# A Minibinder Against an Actinomycetes Protein: Side Chains at the Interface

The target is an unannotated protein from an Actinomycetes bacterium, possibly one domain of it.

Target sequence: MLDNATEWSDAWVTSDDTIASCSELSISGCVVRDVRFTGADLGALHVDNTIFERCDFSGVVADSIDIVQSELRDCRMDAFSANGGRWHDVAIERCTMRDVSLRGTTWQHAEFAEVMFARADFTNATFEHACFERCDLTEAQFWHASLGGASFPGSRLDAVRGGLAFRGARIDLTQVTDVALTVFEGLEIVVVEE

Starting minibinder sequence: MDRTEESYREVLRQVERFLRRYGFGSGLDAEALLEYAIDYMEEFGNVARFVFEDADGDRWALIFRDVDPSDDDDPWRYYRFRYRPLRRRRR

Predicted complex (target, then binder):
């Protein structure tokens, strides 16, 4: 177990070195570019008023996360894991987030654009005012999540799971089959092929 | 694009997002608000704080900062924008 803490504030940050694991990482008022966190255990992650651009969070584990009024752009975050916690007033654009574990997370005013969420795990997550624009949610899981009011313009929902978590969601006609199939699954309606 | 222009543009996007989230129907123009804040900071100091009231009567502190980074040969302006809710007005 690492017993260190790191704090960045009010700075434009870049680094050629991979960021080491730590017990707590706080980033406030920063522009963070071209930084690699790859595989780090970050402990408690606190982010406020920060832009991450072209950063690598692949395989990062955070024991807890609180991220507010922040943006992630052009980041690699495949297999990122941070269960529980708050993502409030965030925008995530052109990021890879395949196989992420974001169980029990709370999202308010989240804007997702061109995000690769294949096999993302949003079990027990709550979304208020979320918009998934042109995202790939293939095989993403939303079991026991809340997607009331969420919209998915231009997004792929192939084999998405979550059943009645989609109550109140807004979809277009191209998404009907994929959403209906998981709703039927949530209602234990069996679709048979003849 | 130089760093000052980039910083300006990033804050403009943040103000636009704020107005979409909490300022729907307000009629405020994000660029006009940001230009006003910058002009204020040039005259009165590196912080501009305003109160915005949305259509539901919820109040917000809008806080702009002009962080002047230390730079010997390449001066630039690092603008920041934050907002936070305030207590509602009593009636």
């Amino acid at each position: 177990m690492l017993d260190n803490a790191t704090e960045w504030s009010d700075a434009w940050v870049t680094s050629d070195d991979t960021i080491a694991s730590c017990s707590e990482l706080s980033i406030s008022g920063c522009v963070v570019r071209d930084v690699r966190f790859t595989g780090a255990d970050l402990g408690a992650l606190h982010v406020d008023n920060t832009i991450f651009e072209r950063c690598d969070f692949s395989g990062v584990v955070a024991d807890s996360i609180d991220i507010v009024q922040s943006e992630l752009r052009d980041c690699r975050m495949d297999a990122f894991s941070a269960n529980g916690g708050r993502w409030h007033d965030v925008a995530i654009e052109r990021c890879t987030m395949r196989d992420v574990s974001l169980r029990g997370t709370t999202w308010q005013h989240a804007e997702f654009a061109e995000v690769m969420f294949a096999r993302a795990d949003f079990t027990n997550a709550t979304f208020e005012h979320a918009c998934f624009e042109r995202c790939d949610l293939t095989e993403a899981q939303f079991w026991h999540a809340s997607l009331g009011g969420a919209s998915f313009p231009g997004s792929r929902l192939d084999a998405v799971r979550g059943g009645l978590a989609f109550r109140g969601a807004r979809i277009d006609l191209t998404q009907v089959t994929d959403v209906a199939l998981t709703v039927f699954e949530g209602l234990e309606i069996v679709v048979v092929e003849e | 694009m130089d760093r000052t222009e980039e910083s300006y543009r990033e804050v403009l996007r943040q103000v636009e997002r704020f107005l979409r989230r909490y300022g729907f129907g307000s009629g405020l123009d994000a660029e006009a608000l940001l230009e006003y804040a910058i002009d204020y900071m040039e005259e009165f100091g590196n912080v501009a704080r305003f109160v915005f009231e949305d259509a539901d009567g919820d109040r917000w502190a809008l806080i702009f900062r002009d962080v002047d980074p230390s730079d010997d040969d390449d001066p630039w302006r690092y603008y920041r924008f934050r907002y936070r809710p305030l207590r509602r007005r009593r009636r």

Every structure and binding effect described here is a computer prediction; none has been measured in a laboratory.

## Helix 1 beside Asp89 and Glu111

Trial 1 puts tryptophan in place of Arg21, in the binder's helix 1. Predicted affinity rises. In the starting design, Arg21 lies against the target's Asp89 and His109 and its side chain hydrogen-bonds to the backbone of Val90 and His109. The modelled Trp21 gives up those backbone bonds but covers more of the surface, touching Asp89, Val90, His109 and Glu111, with a hydrogen bond to Glu111. Nearby, the binder's Tyr22 gains a hydrogen bond to His109, while Arg17 loses its salt bridge with Glu93. A likely reason for the gain is that a broad aromatic ring suits this mixed patch better than a flexible charged chain. Trp21 joins the parent sequence.

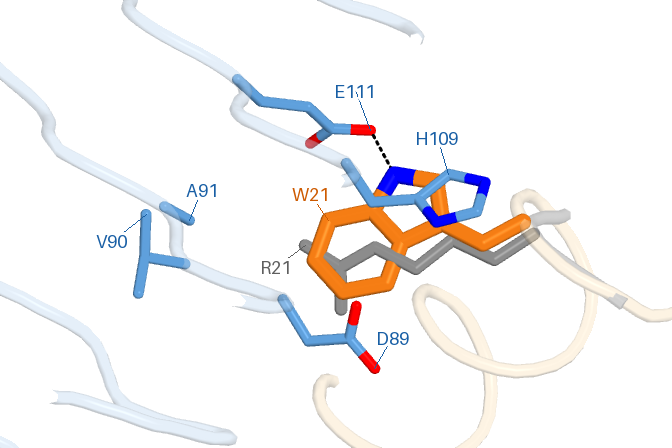
Tryptophan in place of Arg21, with the old side chain in gray, the new one in orange and the target's residues, including Asp89, His109 and Glu111, in blue. Only one of the repeated predictions is pictured each time, with dashes for its possible hydrogen bonds; the description keeps to bonds found in a majority of the models.

## Strand 3 beside Asp10

Trial 2 puts glutamine in place of Arg80, in the binder's strand 3. Again predicted affinity rises. Arg80 forms a salt bridge with the target's Asp10. Gln80 keeps hold of Asp10 through a hydrogen bond instead, and its side chain also bonds to the backbone of the target's Gly29. Perhaps a shorter, neutral, polar side chain simply fits this spot better, since it can serve both partners without a full charge. The parent sequence now carries Trp21 and Gln80.

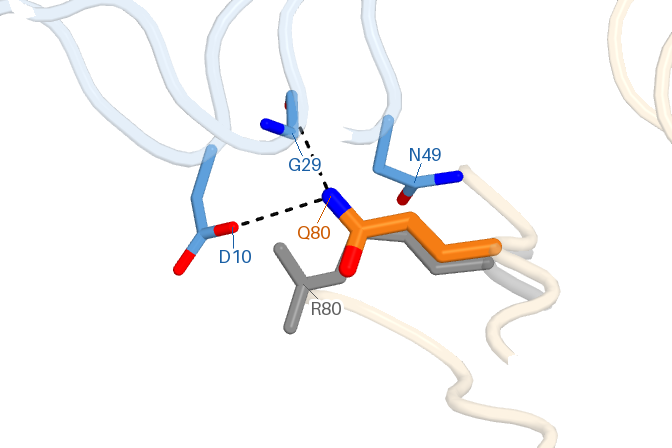
Glutamine in place of Arg80, near the target's Asp10, Gly29 and Asn49.

## Helix 1 and strand 3 across the charged strands

Trial 3 puts glutamic acid in place of Arg13, in helix 1. Predicted affinity falls. The local contacts alone would not suggest this: Arg13 sits near the like-charged Arg73 of the target, whereas Glu13 forms a salt bridge with that same arginine. The price is that Glu13 now lies near the target's Glu71, another acid. Farther off, the binder's Tyr83 loses its packing against Asp89. The balance may tip because this stretch of the target is rich in acidic residues, which favor a positive charge on the binder. Arg13 stays in the parent sequence.

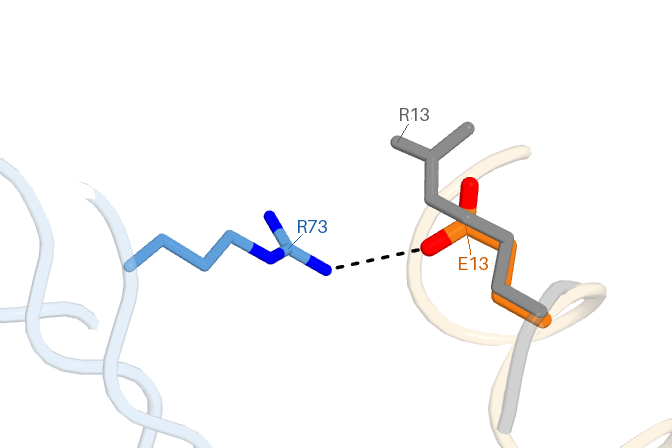
Glutamic acid in place of Arg13, near the target's Arg73.

Trial 4 combines three edits: alanine in place of Gln14 in helix 1, phenylalanine in place of Trp76 in a loop, and arginine in place of Gln80 in strand 3, which undoes the edit from trial 2. Predicted affinity falls sharply. Gln14 has only slight contact with the target's Asn49, Ile51 and Glu71, and Ala14 has no lasting contact at all. Phe76 still rests against the target's Trp12, as Trp76 does. Arg80 loses the hydrogen bonds to Asp10 and to the backbone of Gly29, and instead lies against Gly29 and bonds to Asn49. Elsewhere, the binder's Arg3 and Glu6 come away from Trp12, and Arg17 trades its salt bridge with Glu111 for packing against it. Trial 2 suggests that the return to arginine costs something, but the trial cannot divide the loss among its edits. The parent sequence is unchanged.

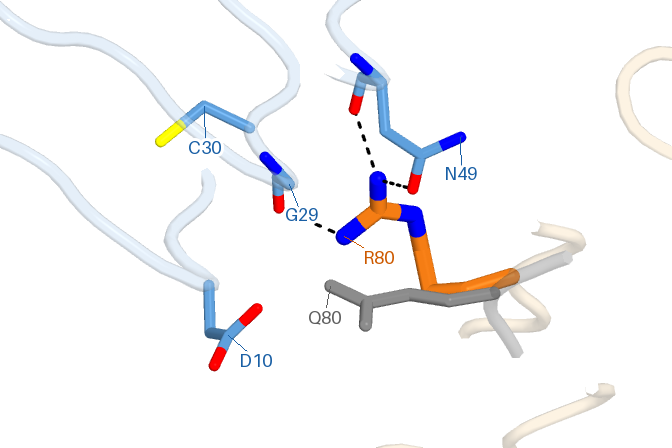
Arginine in place of Gln80, near the target's Asp10, Gly29, Cys30 and Asn49.

Trial 5 also makes three edits, all in helix 1: leucine in place of Val15, arginine in place of Trp21, and arginine in place of Tyr22. The result is a steep fall in predicted affinity. Residue 15 has no lasting contact with the target before or after. Arg21 keeps some of tryptophan's neighbors, with a salt bridge to Glu111 and a bond to the backbone of His109, but no longer touches Asp89. Arg22 replaces tyrosine's packing against Asp89 and His109 with a salt bridge to Asp89, keeping a hydrogen bond to His109. So the new charges do find partners, yet the design fares much worse; one inference is that the lost aromatic surface matters more than the salt bridges gained. The edits are not separated here, and none is kept.

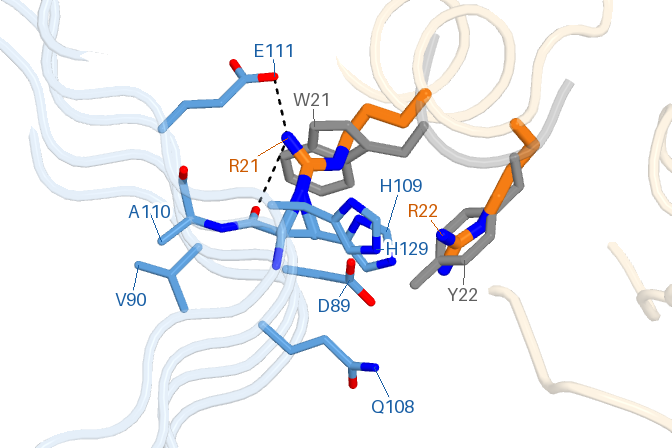
Arginine in place of Trp21 and of Tyr22, near the target's Asp89, His109 and Glu111.

Trial 6 puts threonine in place of Arg17 and asparagine in place of Arg20, both in helix 1, and alanine in place of Tyr83 in strand 3. Predicted affinity drops a long way, and the model no longer places the binder reliably, so the new contacts cannot be read. What is removed is clear from the parent. Arg17 forms salt bridges with the target's Glu71 and Glu111 and lies against Ala91; Arg20 forms a salt bridge with Glu111. Tyr83 touches Gln69 and Asp89, and its side chain hydrogen-bonds to Asp89, while its backbone bonds to Gln69. Losing positive charges that face acids, together with an aromatic ring, plausibly weakens the complex, though the share of each edit is unknown. The parent sequence stands.

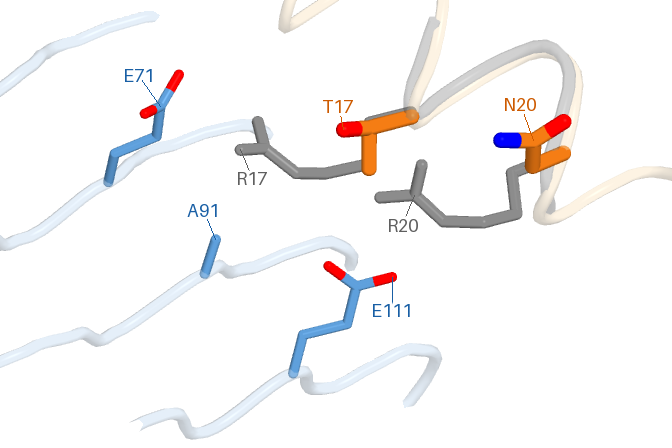
Threonine in place of Arg17 and asparagine in place of Arg20, laid onto the earlier design's pose near the target's Glu71, Ala91 and Glu111.

## Helix 1 around His109, and the binder's tail

Trial 7 puts threonine in place of Tyr22 and changes nothing else. Predicted affinity falls sharply. Tyr22 lies against the target's Asp89 and His109 and hydrogen-bonds to both; Thr22 makes no lasting contact with the target. The neighbors shift too: Arg17 exchanges its salt bridge with Glu111 for one with Asp89, and Trp21 loses its contacts with Glu111. Threonine is probably too small to fill the place of the tyrosine ring. Tyr22 remains.

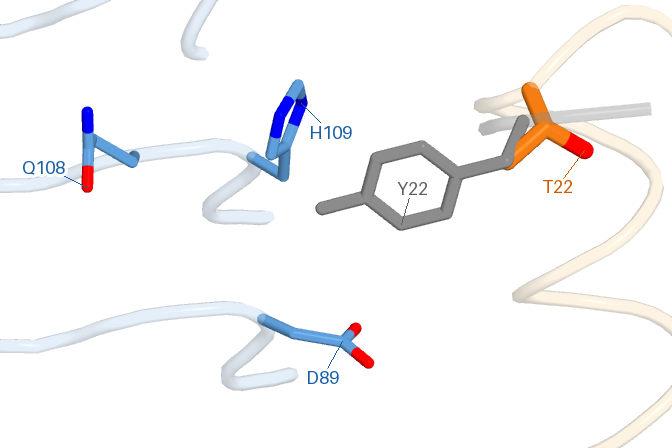
Threonine in place of Tyr22, near the target's Asp89, Gln108 and His109.

Trial 8 puts asparagine in place of Arg89, in a loop in the binder's tail. Predicted affinity hardly moves. Neither side chain has a lasting contact with the target, which fits the flat result: removing a charge matters little where nothing is there to meet it. The parent sequence keeps Arg89.

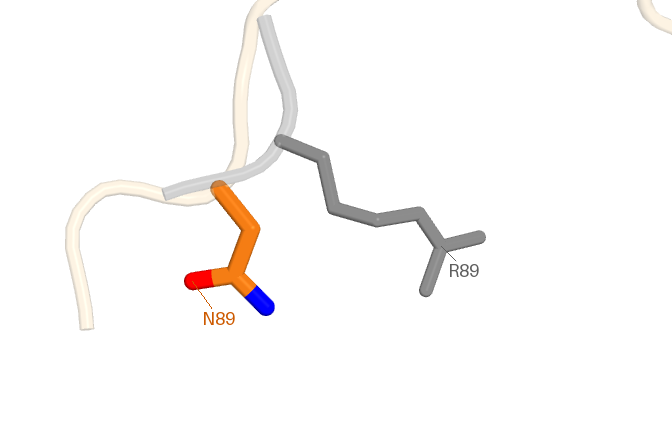
Asparagine in place of Arg89, with no target residue close enough to be drawn.

Trial 9 puts glutamine in place of Arg20, in helix 1. For this single edit, predicted affinity falls sharply. Arg20 forms a salt bridge with the target's Glu111, and Gln20 still reaches that residue but only with a hydrogen bond. The contact survives while the charge does not, so the positive charge itself seems to be what this position supplies. Compare trial 2, where glutamine in place of arginine helps opposite a different acid: the same swap can go either way depending on its surroundings. Arg20 stays.

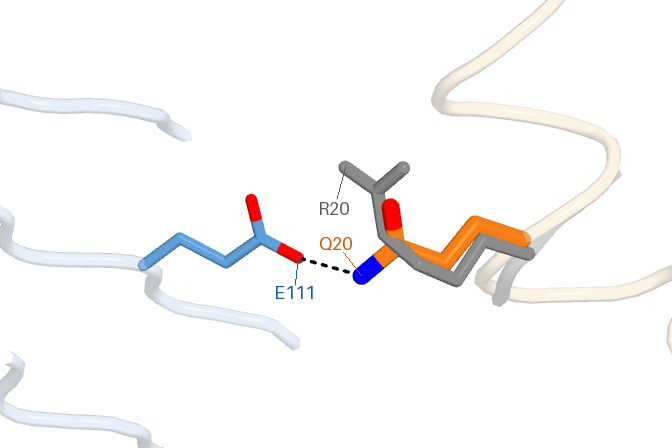
Glutamine in place of Arg20, near the target's Glu111.

Trial 10 puts asparagine in place of Ser7 and phenylalanine in place of Tyr22, both in helix 1, with leucine in place of Gln80 in strand 3. Predicted affinity falls far, and once more the modelled pose is too uncertain for new contacts to be read. In the parent, Ser7 only grazes the target's Trp12. Tyr22 both packs against and hydrogen-bonds to Asp89 and His109, and Gln80 bonds to Asp10 and to the backbone of Gly29. Phenylalanine keeps a ring but lacks the hydroxyl, and leucine's side chain cannot hydrogen-bond, so lost polar contacts may contribute. The trial does not show which edit matters most, and the parent sequence does not change.

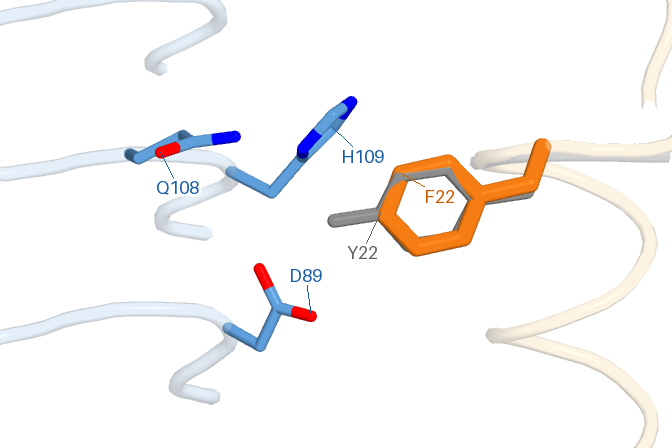
Phenylalanine in place of Tyr22, laid onto the earlier design's pose near the target's Asp89, Gln108 and His109.

## Strands 2 and 3 and helix 1 around Trp12

Trial 11 puts valine in place of Tyr78, in strand 3. Predicted affinity falls, though less steeply than in the trial before. Tyr78 lies against the target's Asp10, Ala11 and Trp12, and its side chain hydrogen-bonds to the backbone of Gly29. Val78 has no lasting contact with the target. The smaller side chain, with no polar group, likely can neither cover this patch nor replace the bond. Tyr78 is retained.

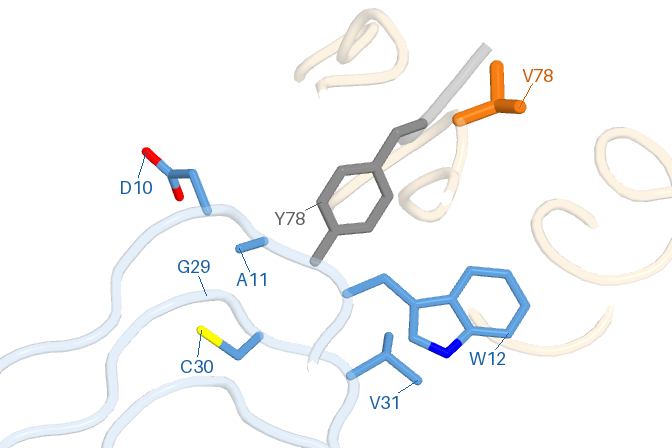
Valine in place of Tyr78, near the target's Asp10, Ala11, Trp12 and Gly29.

Trial 12 puts lysine in place of Arg3 and tyrosine in place of Glu10, both in helix 1, and isoleucine in place of Val67 in strand 2. Predicted affinity rises. Lys3 rests against the target's Trp12, just as Arg3 does. The contacts change most at residue 10: Glu10 forms salt bridges with Arg33 and Arg73 but sits near the like-charged Glu53 and Glu71, while Tyr10 lies against Trp12, Val31, Ile51 and Glu53 and hydrogen-bonds to Glu53. Ile67 settles against Asp10, which Val67 only grazes. Arg13 and Arg17 also gain packing, against Arg73 and Glu111, although Glu6 loses its packing against Trp12. Relief from acid facing acid, plus added aromatic contact, may help, but the edits arrive together and the credit cannot be assigned. All of them enter the parent sequence, beside Trp21 and Gln80.

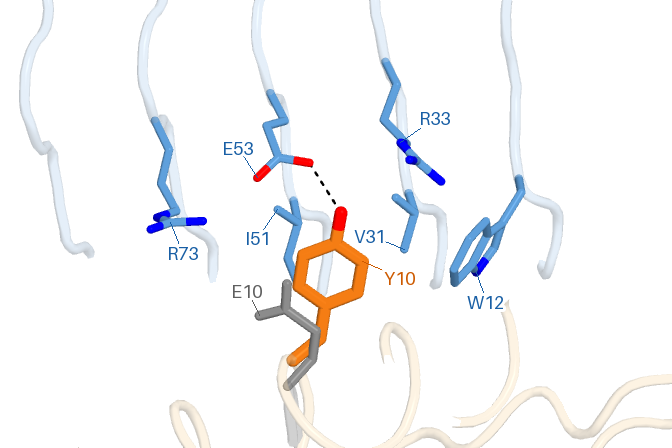
Tyrosine in place of Glu10, near the target's Trp12, Val31, Ile51 and Glu53.

Trial 13 puts tyrosine in place of Trp60, in strand 2. Predicted affinity stays about where it was. Neither aromatic side chain has a lasting contact with the target, so a large ring brings no visible benefit at the interface here. Trp60 stays in the parent sequence.

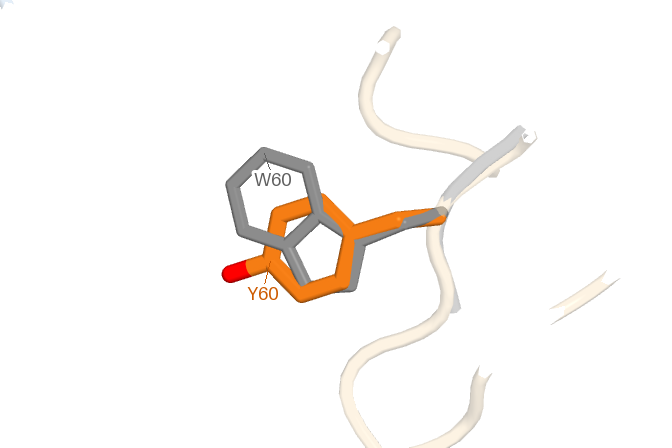
Tyrosine in place of Trp60, with no target residue close enough to be drawn.

Trial 14 returns to helix 1 and puts glutamic acid in place of Tyr22. Predicted affinity falls sharply. Tyrosine's packing and hydrogen bonds with Asp89 and His109 disappear, and Glu22 makes no lasting contact in their place. Arg17 picks up a salt bridge with Asp89, which evidently does not make up the loss. An acid is a poor candidate beside Asp89, since like charges repel. The parent sequence keeps Tyr22.

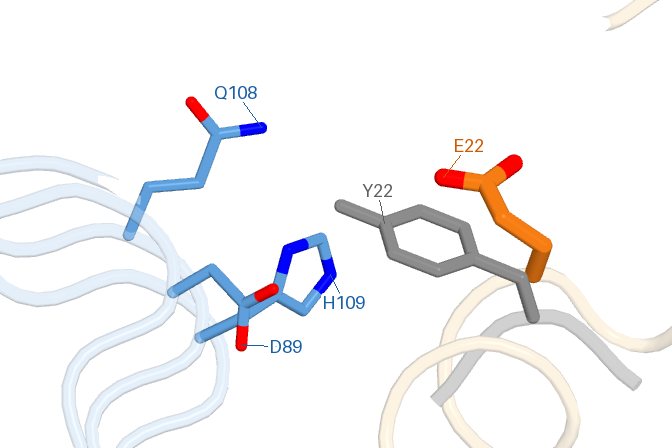
Glutamic acid in place of Tyr22, near the target's Asp89, Gln108 and His109.

Trial 15 puts lysine in place of Arg65, in strand 2. Predicted affinity is essentially unchanged. Arg65 forms a salt bridge with the target's Asp10, and Lys65 keeps the positive charge but has no lasting contact. This salt bridge therefore seems to add little, perhaps because Asp10 has other partners on the binder. Arg65 stays.

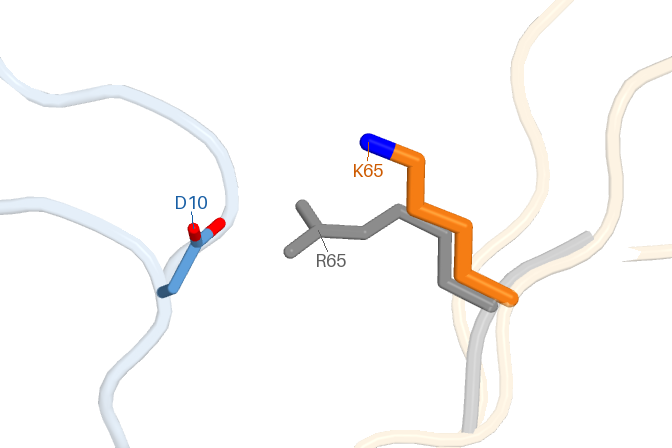
Lysine in place of Arg65, near the target's Asp10.

The best design overall is thus the parent sequence as trial 12 leaves it, with Lys3, Tyr10, Trp21, Ile67 and Gln80. Its predicted affinity is far higher than that of the starting design.

Final minibinder sequence: MDKTEESYRYVLRQVERFLRWYGFGSGLDAEALLEYAIDYMEEFGNVARFVFEDADGDRWALIFRDIDPSDDDDPWRYYQFRYRPLRRRRR

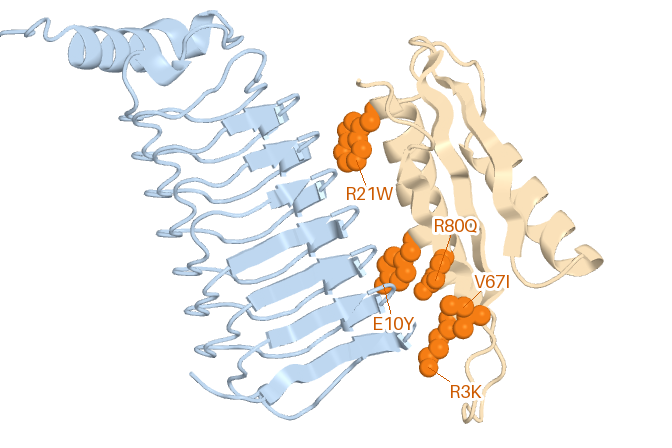
The whole final complex, with the target in pale blue, the binder in pale orange and the side chains that differ from the start as orange spheres.

## What this target wants from a binder

The predictions favor aromatic side chains where helix 1 meets Asp89, His109 and Glu111. Tyrosine at 22 has the strongest support: threonine and glutamic acid each fail there alone, and arginine and phenylalanine sit in combinations that also fail. At 21, tryptophan is predicted to beat arginine.

Positive charge belongs opposite the target's acids. Arg20 appears to need its full charge against Glu111, and Arg13 is preferred to glutamic acid. Arg17 probably matters as well, but it is tested only alongside other edits, as is Tyr83 in strand 3.

Near Asp10 and Gly29, the predictions favor glutamine at 80 over arginine and tyrosine at 78 over valine. Tyrosine at 10, lysine at 3 and isoleucine at 67 come as a successful set whose separate effects remain unknown.

What to avoid is an acid at 13 or 22, or a small side chain at 22 or 78. Nor is every salt bridge worth defending: the one from Arg65 looks dispensable, while the one from Arg20 does not. Positions 60 and 89, away from the target, tolerate the edits tried there and offer little to gain from them.